# Editing a nanobody against an iron chaperone from Terrimonas ferruginea

The starting design was a 117-residue nanobody (VHH) modelled on an iron chaperone from Terrimonas ferruginea, or possibly one domain of it. All structures and binding effects here were computed, and none was measured.

Target sequence: MAFTSIDAYIASCAAEHKEGLEQMRQIIRKAAPGAEEVISYAMPTFRLNDRNLIHFAANKNHIGLYPGPGVIEEFAAETTAYNGSKGSIHFPYDKALPKTLITRMVKAGIRRNEERAAKRAKK

Starting nanobody: QVQLQESGGGLVQAGGSLRLSCAASGSDSRMLFVGWYRQAPGKQRELVAVIRGDVTIYADSVKGRFTISRDNAKNTVYLQMDSLRPEDTAVYYCNALMDDEDFDDYWGQGTQVTVSS

Backbone model:
Amino acid sequence: MAFTSIDAYIASCAAEHKEGLEQMRQIIRKAAPGAEEVISYAMPTFRLNDRNLIHFAANKNHIGLYPGPGVIEEFAAETTAYNGSKGSIHFPYDKALPKTLITRMVKAGIRRNEERAAKRAKK
Amino acid sequence: QVQLQESGGGLVQAGGSLRLSCAASGSDSRMLFVGWYRQAPGKQRELVAVIRGDVTIYADSVKGRFTISRDNAKNTVYLQMDSLRPEDTAVYYCNALMDDEDFDDYWGQGTQVTVSS
């Protein structure tokens, strides 16, 4: 239950969900090459500039993506087809992942993360 | 500025119960993800329980004895600890990710739980 890597997390998931989870991981990894993979809150997490950047998780019926509420708001018009909440977007396991949309959300998260890091450094 | 305040720790006999609380203050932001962790002397900190929306996750060592829950109106998360054992003795920490623009996470100061035999 206490996973130490995203590899171990995905290995523990249902066999039919592993491909989609690995695809999500690879989309994020490619969009955020400087980010560190960790496990936080018992789920896959990418960190950048000493802060959380984005999380994802294997939920019962979907892959949950947690890019931050600012990113969710920024992409609200483009994500109307998906269920979610203020902090989450849900990608059903039986549908192809929208690679371009997810990439754009990750890059928006990176921009926001870098802006906050710059503000902290100027203190 | 968000602060996490843990409470409910103390001394209890084995077999007893305690309820820990983690309350967020200093903002109207809600706790998006909450984890309880614990650290015994000389050991690494370990996950106890996580709550994320409707999902709850427990360490094997506490499953069936501990229950994590949330009161959104009070912006508070609870850890109900039943059937306590001496090996549950540790400092318990709340860790929360807030749903604010910064996507920051916070740690509480810790609360001591001591279970006597």

Numbering runs sequentially along each chain, not by an antibody scheme. Binder Phe33 (CDR1), Val50 (CDR2), and Asn95, Leu97 and Asp105 (CDR3) surrounded Tyr41 in a target loop. Binder Phe103 lay across the target's strand residues Asn52, Leu53 and His55, while binder Arg52 reached target Asn59 and Tyr66. Acidic CDR3 residues met target Arg51, Lys86 and Arg116. Each trial was compared with the baseline, the best design up to that point.

## Trial 1

Binder Gly53 (CDR2), which had no stable contact, was changed to Asp, and Leu97, which packed against target Tyr41 and His55, to Ile. The pair was a predicted winner for binding and became the baseline.

Asp53 hydrogen-bonded to target Ser85 and Ser88, while Ile97 kept Tyr41 but left His55. Binder Asp105 gained a salt bridge to target Arg47. A carboxylate suits serine hydroxyls and may explain the gain, though neither edit was tested alone.

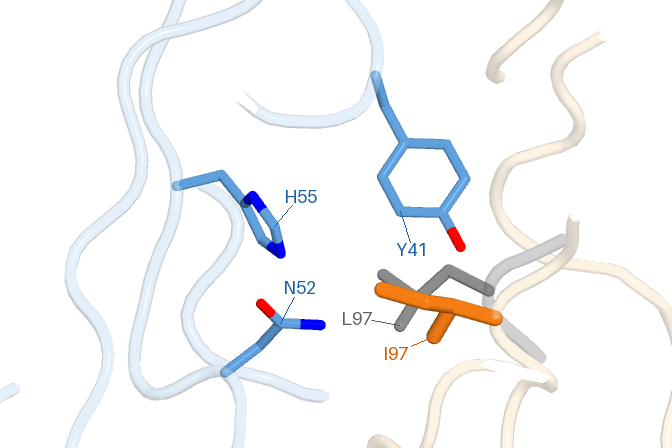
Leu97 to Ile beside target Tyr41, Asn52 and His55, with the old side chain gray, the new one orange and target residues blue. Here and below, any dashes link polar atoms that lie close in one sampled model; the text goes by what most predictions agree on, which may be fewer bonds.

## Trial 2

The edits were Asp102 to Asn and Phe103 to Trp. Asp102 had rested against target Arg116, and Phe103 against Asn52, Leu53, His55, Pro67 and Gly68. Together they probably made no difference to modelled binding, and the baseline stood.

Asn102 only grazed Arg116, and Trp103 traded Leu53 for Pro69. The larger ring seemed to shift the packing without improving it.

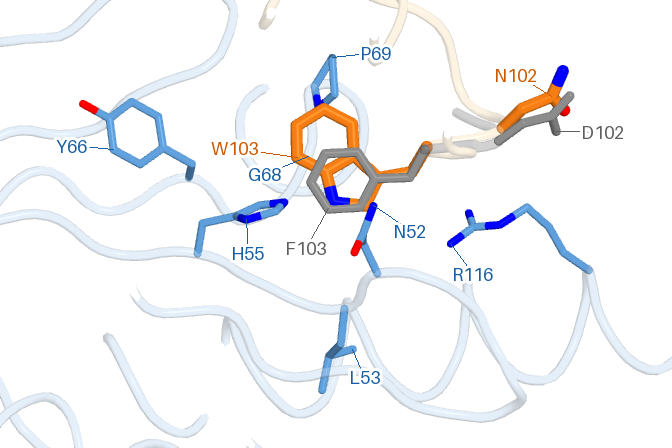
Phe103 to Trp and Asp102 to Asn, with target Asn52, His55, Pro69 and Arg116.

## Trial 3

Binder Val55 (CDR2) became Leu and Asp100 (CDR3) became Trp; the originals had only brushed target Asn59 and Pro69, respectively. This binder was predicted to stick less well than the baseline and was dropped.

Neither larger side chain gained contact, and backbone hydrogen bonds from binder Ala96 and Ile97 to target Tyr41 disappeared. The added bulk may have disturbed CDR3.

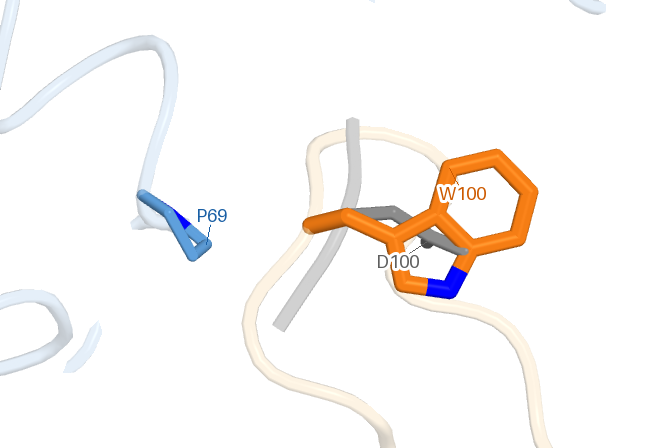
Asp100 to Trp near target Pro69.

## Trial 4

Phe33, which packed against target Tyr41, Met43, His55 and Tyr66, was changed to Val, and Phe103, on the patch from Asn52 to Gly68, to Ala. The predictions rated the pair neutral, and it was not kept.

Val33 retained Tyr41 and Tyr66, while Ala103 made little contact. Binder Tyr37, in the framework, gained a hydrogen bond to the Tyr41 backbone. Neither ring appeared essential, perhaps because neighbours compensated.

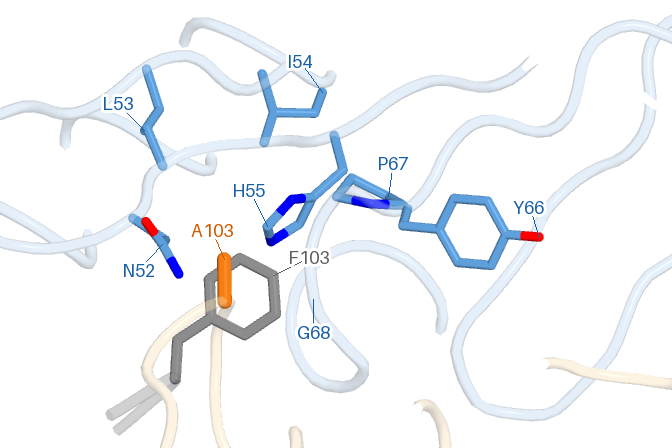
Phe103 to Ala beside target Asn52, Leu53, His55 and Pro67.

## Trial 5

The edits were Val34 to Ile, Asp100 to Tyr and Asp105 to Val. The first two positions had little contact, whereas Asp105 hydrogen-bonded to target Tyr41 and Asn52 and paired with Arg47. The set probably impaired binding in the model and was discarded.

All three new residues sat at the margin of contact, and binder Ala96 and Ile97 lost their backbone bonds to Tyr41. Valine cannot replace a carboxylate's polar bonds, a likely contributor.

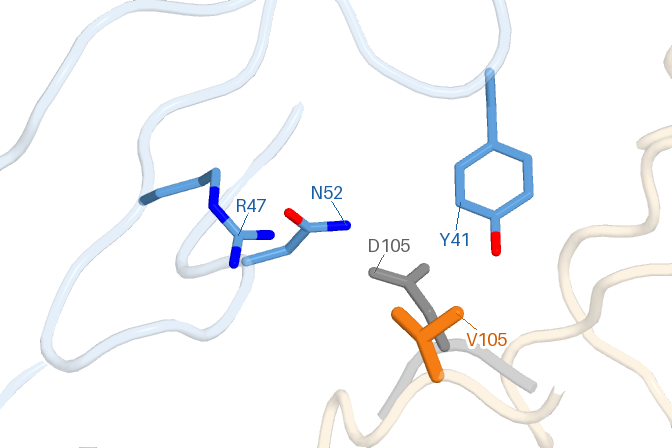
Asp105 to Val, with target Tyr41, Arg47 and Asn52.

## Trial 6

Binder Arg52 was changed to Leu, and Asp102, next to target Arg116, to Asn. Arg52 had packed against target Met43 and Tyr66 and hydrogen-bonded to Asn59 and Tyr66. The resulting binder was expected to hold less well than the baseline, which stayed.

Leu52 kept only Met43, and Asn102 drew away from Arg116. Since Asn102 had been tolerated in trial 2, losing arginine's reach and hydrogen bonds was the likelier cause.

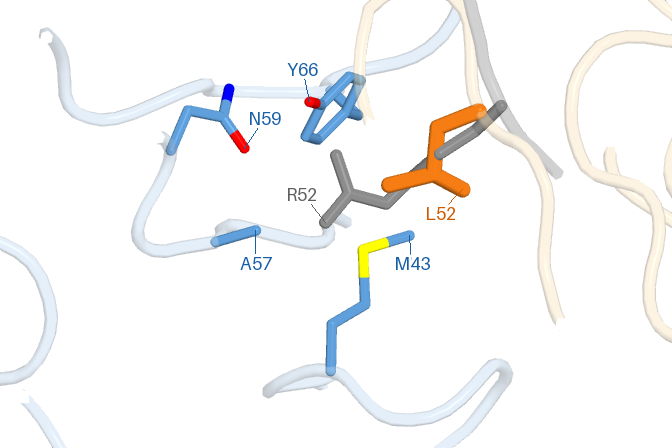
Arg52 to Leu, with target Met43, Ala57, Asn59 and Tyr66.

## Trial 7

The edits were Ile97 to Lys, Asp100 to Met and Phe103 to Tyr. The old residues had respectively held target Tyr41, skimmed Pro69 and covered the patch around His55. The combination was neutral for predicted binding and was set aside.

Lys97 added packing against His55, Met100 stayed peripheral, and Tyr103 hydrogen-bonded to the target backbone at Tyr66 and Gly68. Binder Asp105 lost its salt bridge to target Arg47, which may have offset these gains.

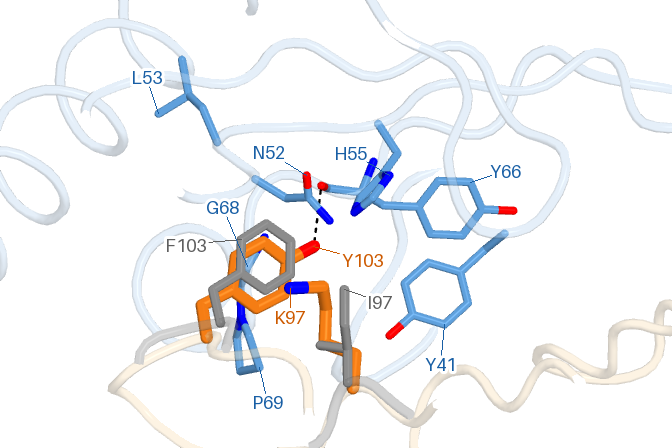
Phe103 to Tyr and Ile97 to Lys, with target Tyr41, His55, Tyr66 and Gly68.

## Trial 8

Binder Gly35 (CDR1), barely within reach of target Tyr41, became Ser, and Asp105, bonded to Tyr41, Asn52 and Arg47, became Leu. The pair probably weakened computed binding and was not kept.

Ser35 added nothing, and Leu105 packed against Tyr41 without polar bonds. Binder Arg52 also lost target Tyr66. As in trial 5, a hydrocarbon seemed a poor substitute for Asp105.

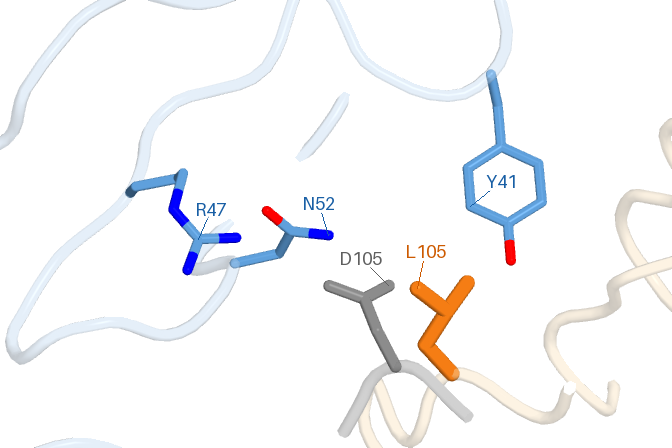
Asp105 to Leu, with target Tyr41, Arg47 and Asn52.

## Trial 9

Phe33, set among target Tyr41, Met43, His55 and Tyr66, and Ile57 (CDR2), against target Ala42, were both changed to Leu. This binder was predicted to stick about as well as the baseline, which remained.

Leu33 kept the same partners, while Leu57 loosened from Ala42. Position 33 apparently needed hydrophobic packing more than aromaticity.

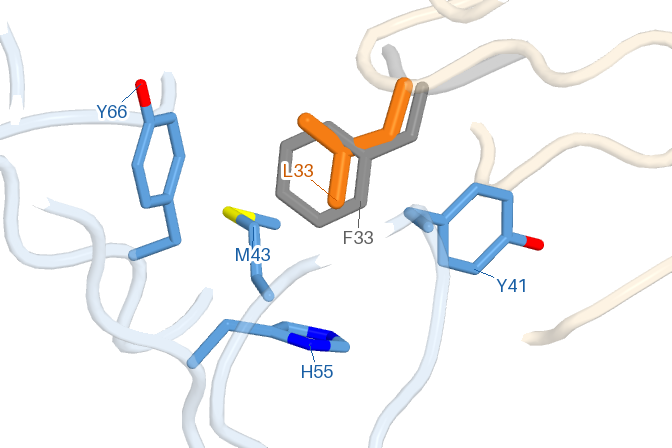
Phe33 to Leu among target Tyr41, Met43, His55 and Tyr66.

## Trial 10

The edits were Leu32 to Met, Ile57 to Val and Ile97 to Glu. Leu32 (CDR1) had grazed target Pro69 and Gly87, Ile57 had touched Ala42, and Ile97 had held Tyr41. The set was a predicted winner and became the baseline.

Met32 packed against Pro69 and Val57 kept Ala42. Glu97 retained Tyr41 and added hydrogen bonds to target Asn52 and His55. Its methylenes could pack while its carboxylate reached polar partners, a plausible but unisolated source of the gain.

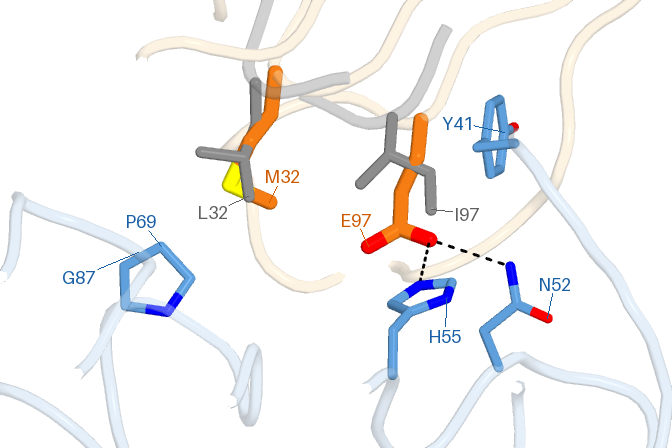
Ile97 to Glu and Leu32 to Met, with target Tyr41, Asn52, His55 and Pro69.

## Trial 11

In CDR1, Arg30 became Leu, Met32 became Pro and Phe33 became Tyr. Arg30 had no stable partner, Met32 had touched target Pro69, and Phe33 had lain between Tyr41 and Tyr66. The edits probably impaired modelled binding severely and were dropped.

Leu30 and Pro32 made no lasting contact, while Tyr33 kept the old partners. Proline may have distorted the loop, and new salt bridges from binder Asp102 to target Arg51 and Arg120 did not compensate.

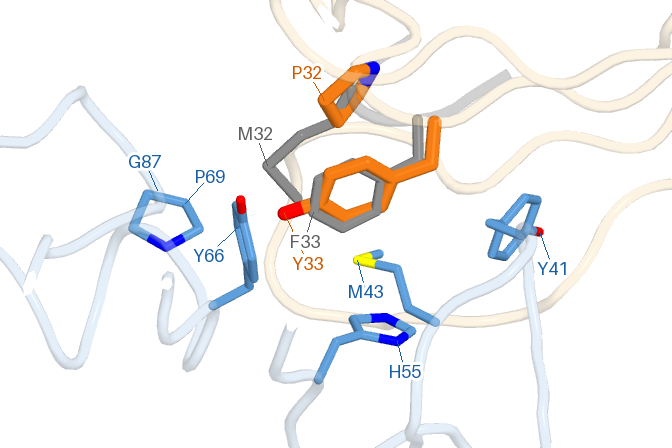
Phe33 to Tyr and Met32 to Pro, with target Tyr41, Met43, Tyr66 and Pro69.

## Trial 12

The edits were Phe33 to Tyr, Glu97 to Asp and Phe103 to Met. Phe33 and Glu97 had both contacted target Tyr41 and His55, and Glu97 and Phe103 had both bonded to Asn52. The binder bearing them was predicted to stick less well, and the baseline stood.

Tyr33 bonded to the target Gly87 backbone, and Met103 spread over Leu53, His55 and Pro67. Asp97 hydrogen-bonded to Tyr41 but lost Asn52 and His55, probably being too short, while binder Asp105 lost its own bond to Tyr41.

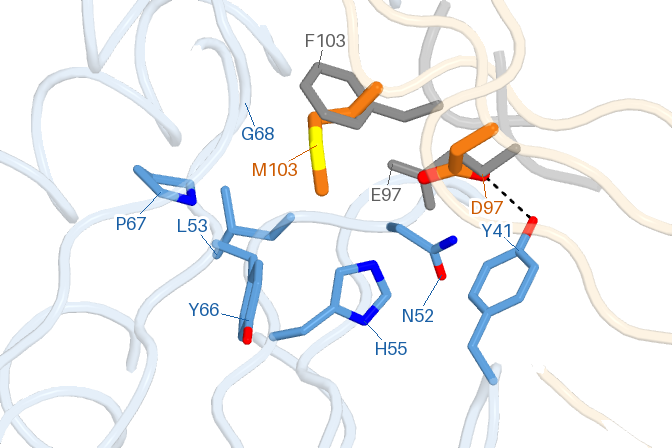
Phe103 to Met and Glu97 to Asp, with target Tyr41, Asn52, Leu53 and His55.

## Trial 13

Phe33 was changed to Tyr, Gly35 to Ile and Ala96 to Trp. All had bordered target Tyr41: Phe33 by packing, Gly35 faintly and Ala96 through a backbone hydrogen bond. The set was a heavy loser for predicted binding and was discarded.

Tyr33 and Trp96 kept the old contacts and Ile35 pressed against Tyr41, but binder Val50 lost its packing there and Asn95 its hydrogen bond. The added bulk probably crowded the space holding Tyr41.

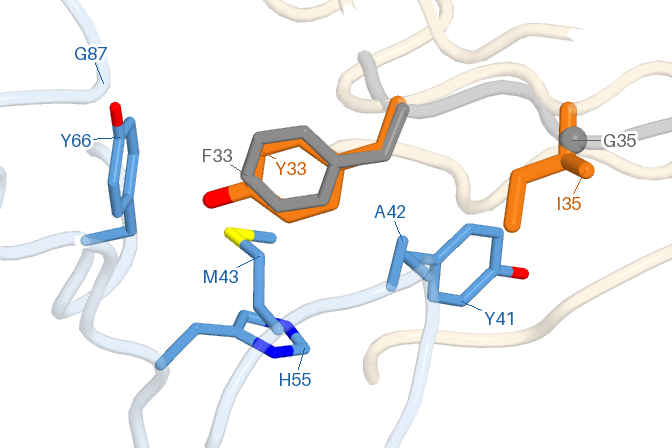
Phe33 to Tyr and Gly35 to Ile, with target Tyr41, Ala42, Met43 and Tyr66.

## Trial 14

The edits were Asp53 to Gln, Ala96 to Ile and Glu97 to Tyr. Asp53 had by now only skimmed target Ser85; Ala96 and Glu97 had bonded to Tyr41, and Glu97 also to Asn52 and His55. The set probably reduced computed affinity and was not kept.

Gln53 touched target Gly87, but Ile96 and Tyr97 lost those hydrogen bonds, and binder Asp99 lost its salt bridge to target Lys86. Packing by Tyr97 apparently could not replace the polar network.

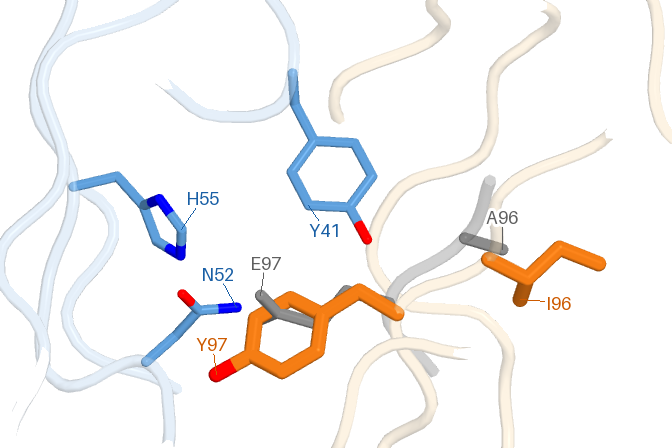
Glu97 to Tyr and Ala96 to Ile, with target Tyr41, Asn52 and His55.

## Trial 15

Phe33 became Tyr, Ala96 became Leu and Asp105 became Thr. Each had contacted target Tyr41, and Asp105 also Asn52 and Arg47. This binder was expected to stick far less well than the baseline and was dropped.

Tyr33 and Leu96 kept their contacts, but Thr105 hardly reached the target, and binder Glu97 lost its bond to target His55. Losing the carboxylate probably contributed. Tyr33 had appeared only in losing designs, although its contacts did not explain why.

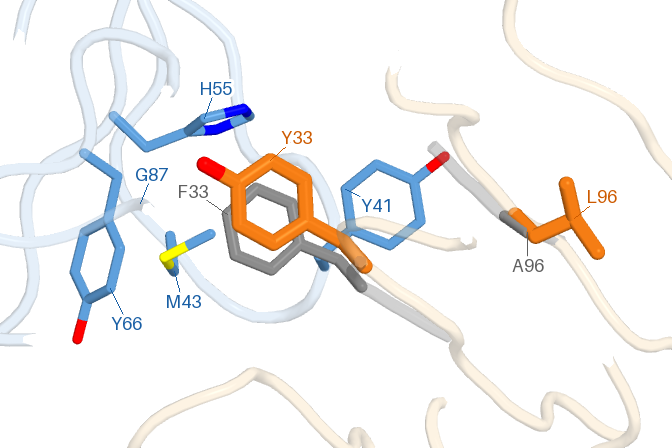
Phe33 to Tyr and Ala96 to Leu, with target Tyr41, Met43, His55 and Tyr66.

## Trial 16

The edits were Phe33 to Ile, Asp54 to Gly and Phe103 to Met. Phe33 had touched target Tyr41, Met43, His55 and Tyr66, Asp54 (CDR2) nothing steadily, and Phe103 Asn52 and Gly68. The set was a predicted winner and became the baseline.

Ile33 kept Tyr41 and Met43, Gly54 made no contact, and Met103 added Leu53 and Pro67. Binder Asp53 gained target Tyr66 and Ser88, and framework Leu47 reached target Ala42. A smaller residue at 33 and a flexible glycine may have let CDR2 settle closer. Met103 had also been in a losing set, so credit remained uncertain.

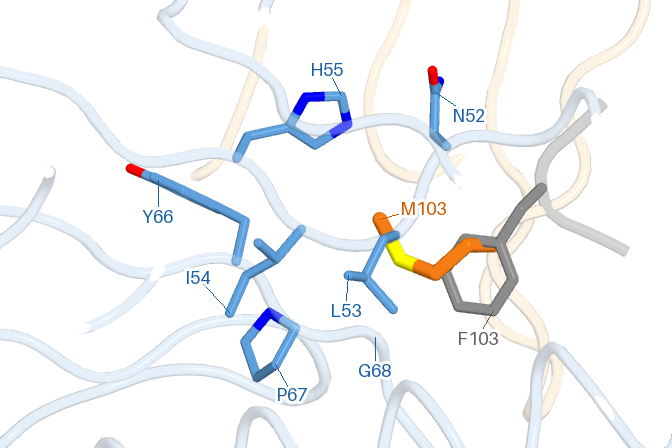
Phe103 to Met, with target Asn52, Leu53, Pro67 and Gly68.

## Trial 17

In CDR3, Asn95 became Gly, Asp99 became Ser and Asp102 became Tyr. Asn95 had hydrogen-bonded to target Tyr41, and the aspartates had formed salt bridges with Lys86 and Arg116, respectively. The edits probably left modelled binding unchanged and were not adopted.

Gly95 largely released Tyr41, and Ser99 kept only packing against Lys86. Tyr102 lay along target Arg112 and Arg116 and bonded to Glu115 and Lys119, which may have balanced the losses.

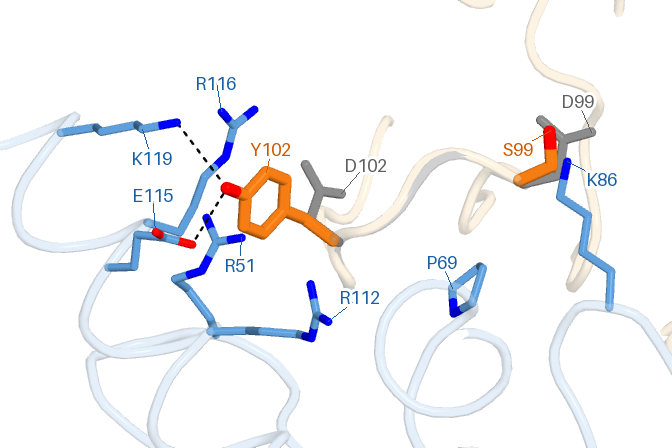
Asp102 to Tyr and Asp99 to Ser, with target Lys86, Arg112, Glu115, Arg116 and Lys119.

## Trial 18

The edits were Gly35 to Leu, Asp102 to Leu and Asp105 to Phe. Gly35 had grazed target Tyr41, Asp102 had paired with Arg116, and Asp105 had hydrogen-bonded to Tyr41. The binder bearing them was predicted to stick far less well, and the baseline stood.

Leu35 and Phe105 both packed against Tyr41, but binder Ile33 and Tyr37 lost their hold on it, and Leu102 could not keep the salt bridge. Crowding and lost polar bonds were the likely causes.

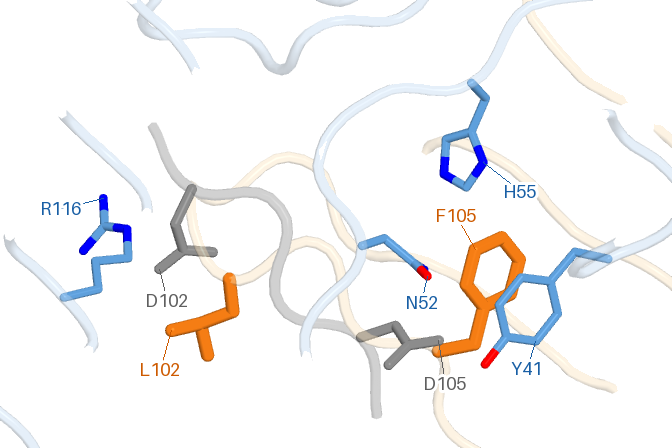
Asp105 to Phe and Asp102 to Leu, with target Tyr41, Asn52, His55 and Arg116.

## The best design

The design from trial 16 was best overall, with a confidently modelled interface and far better predicted binding than the start. It carried Leu32 to Met, Phe33 to Ile, Gly53 to Asp, Asp54 to Gly, Ile57 to Val, Leu97 to Glu and Phe103 to Met.

Final nanobody: QVQLQESGGGLVQAGGSLRLSCAASGSDSRMMIVGWYRQAPGKQRELVAVIRDGVTVYADSVKGRFTISRDNAKNTVYLQMDSLRPEDTAVYYCNAEMDDEDMDDYWGQGTQVTVSS

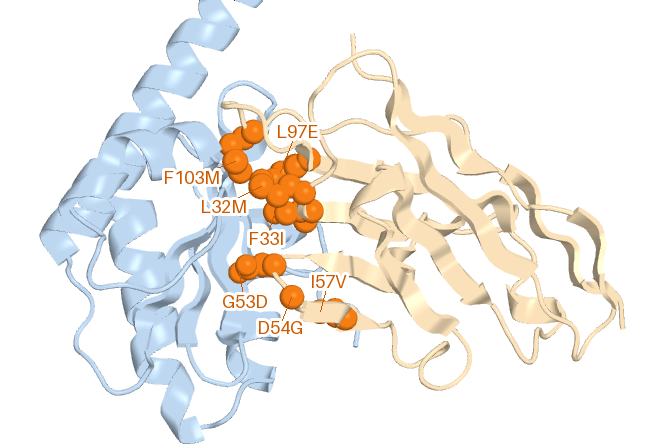
The final complex, with the target pale blue, the binder pale orange and side chains that differ from the start as orange spheres.

## What the target wants from a binder

The predictions favored a snug, partly polar enclosure for target Tyr41, with packing from binder Ile33 and Val50 and hydrogen bonds from Tyr37, Asn95, Glu97 and Asp105. Glutamate at 97 also reached target Asn52 and His55. In CDR2, they favored Arg52 against target Asn59 and Tyr66, and Asp53 among Tyr66, Ser85, Ser88 and His90. Methionines at 32 and 103 suited the target's Pro67 to Pro69 stretch, although 103 tolerated varied sizes. Acidic residues at binder 99, 101, 102 and 104 matched target Lys86, Arg112, Arg116 and Arg51, though not every salt bridge appeared necessary.

The predictions disfavored every design that enlarged binder Gly35 or Ala96, replaced Asp105 or Arg52, or placed Tyr at 33 or an aromatic residue at 100. These edits always came with others, so individual blame remained an inference. Overall, the models favored keeping the room and polar partners around target Tyr41 over adding hydrophobic bulk.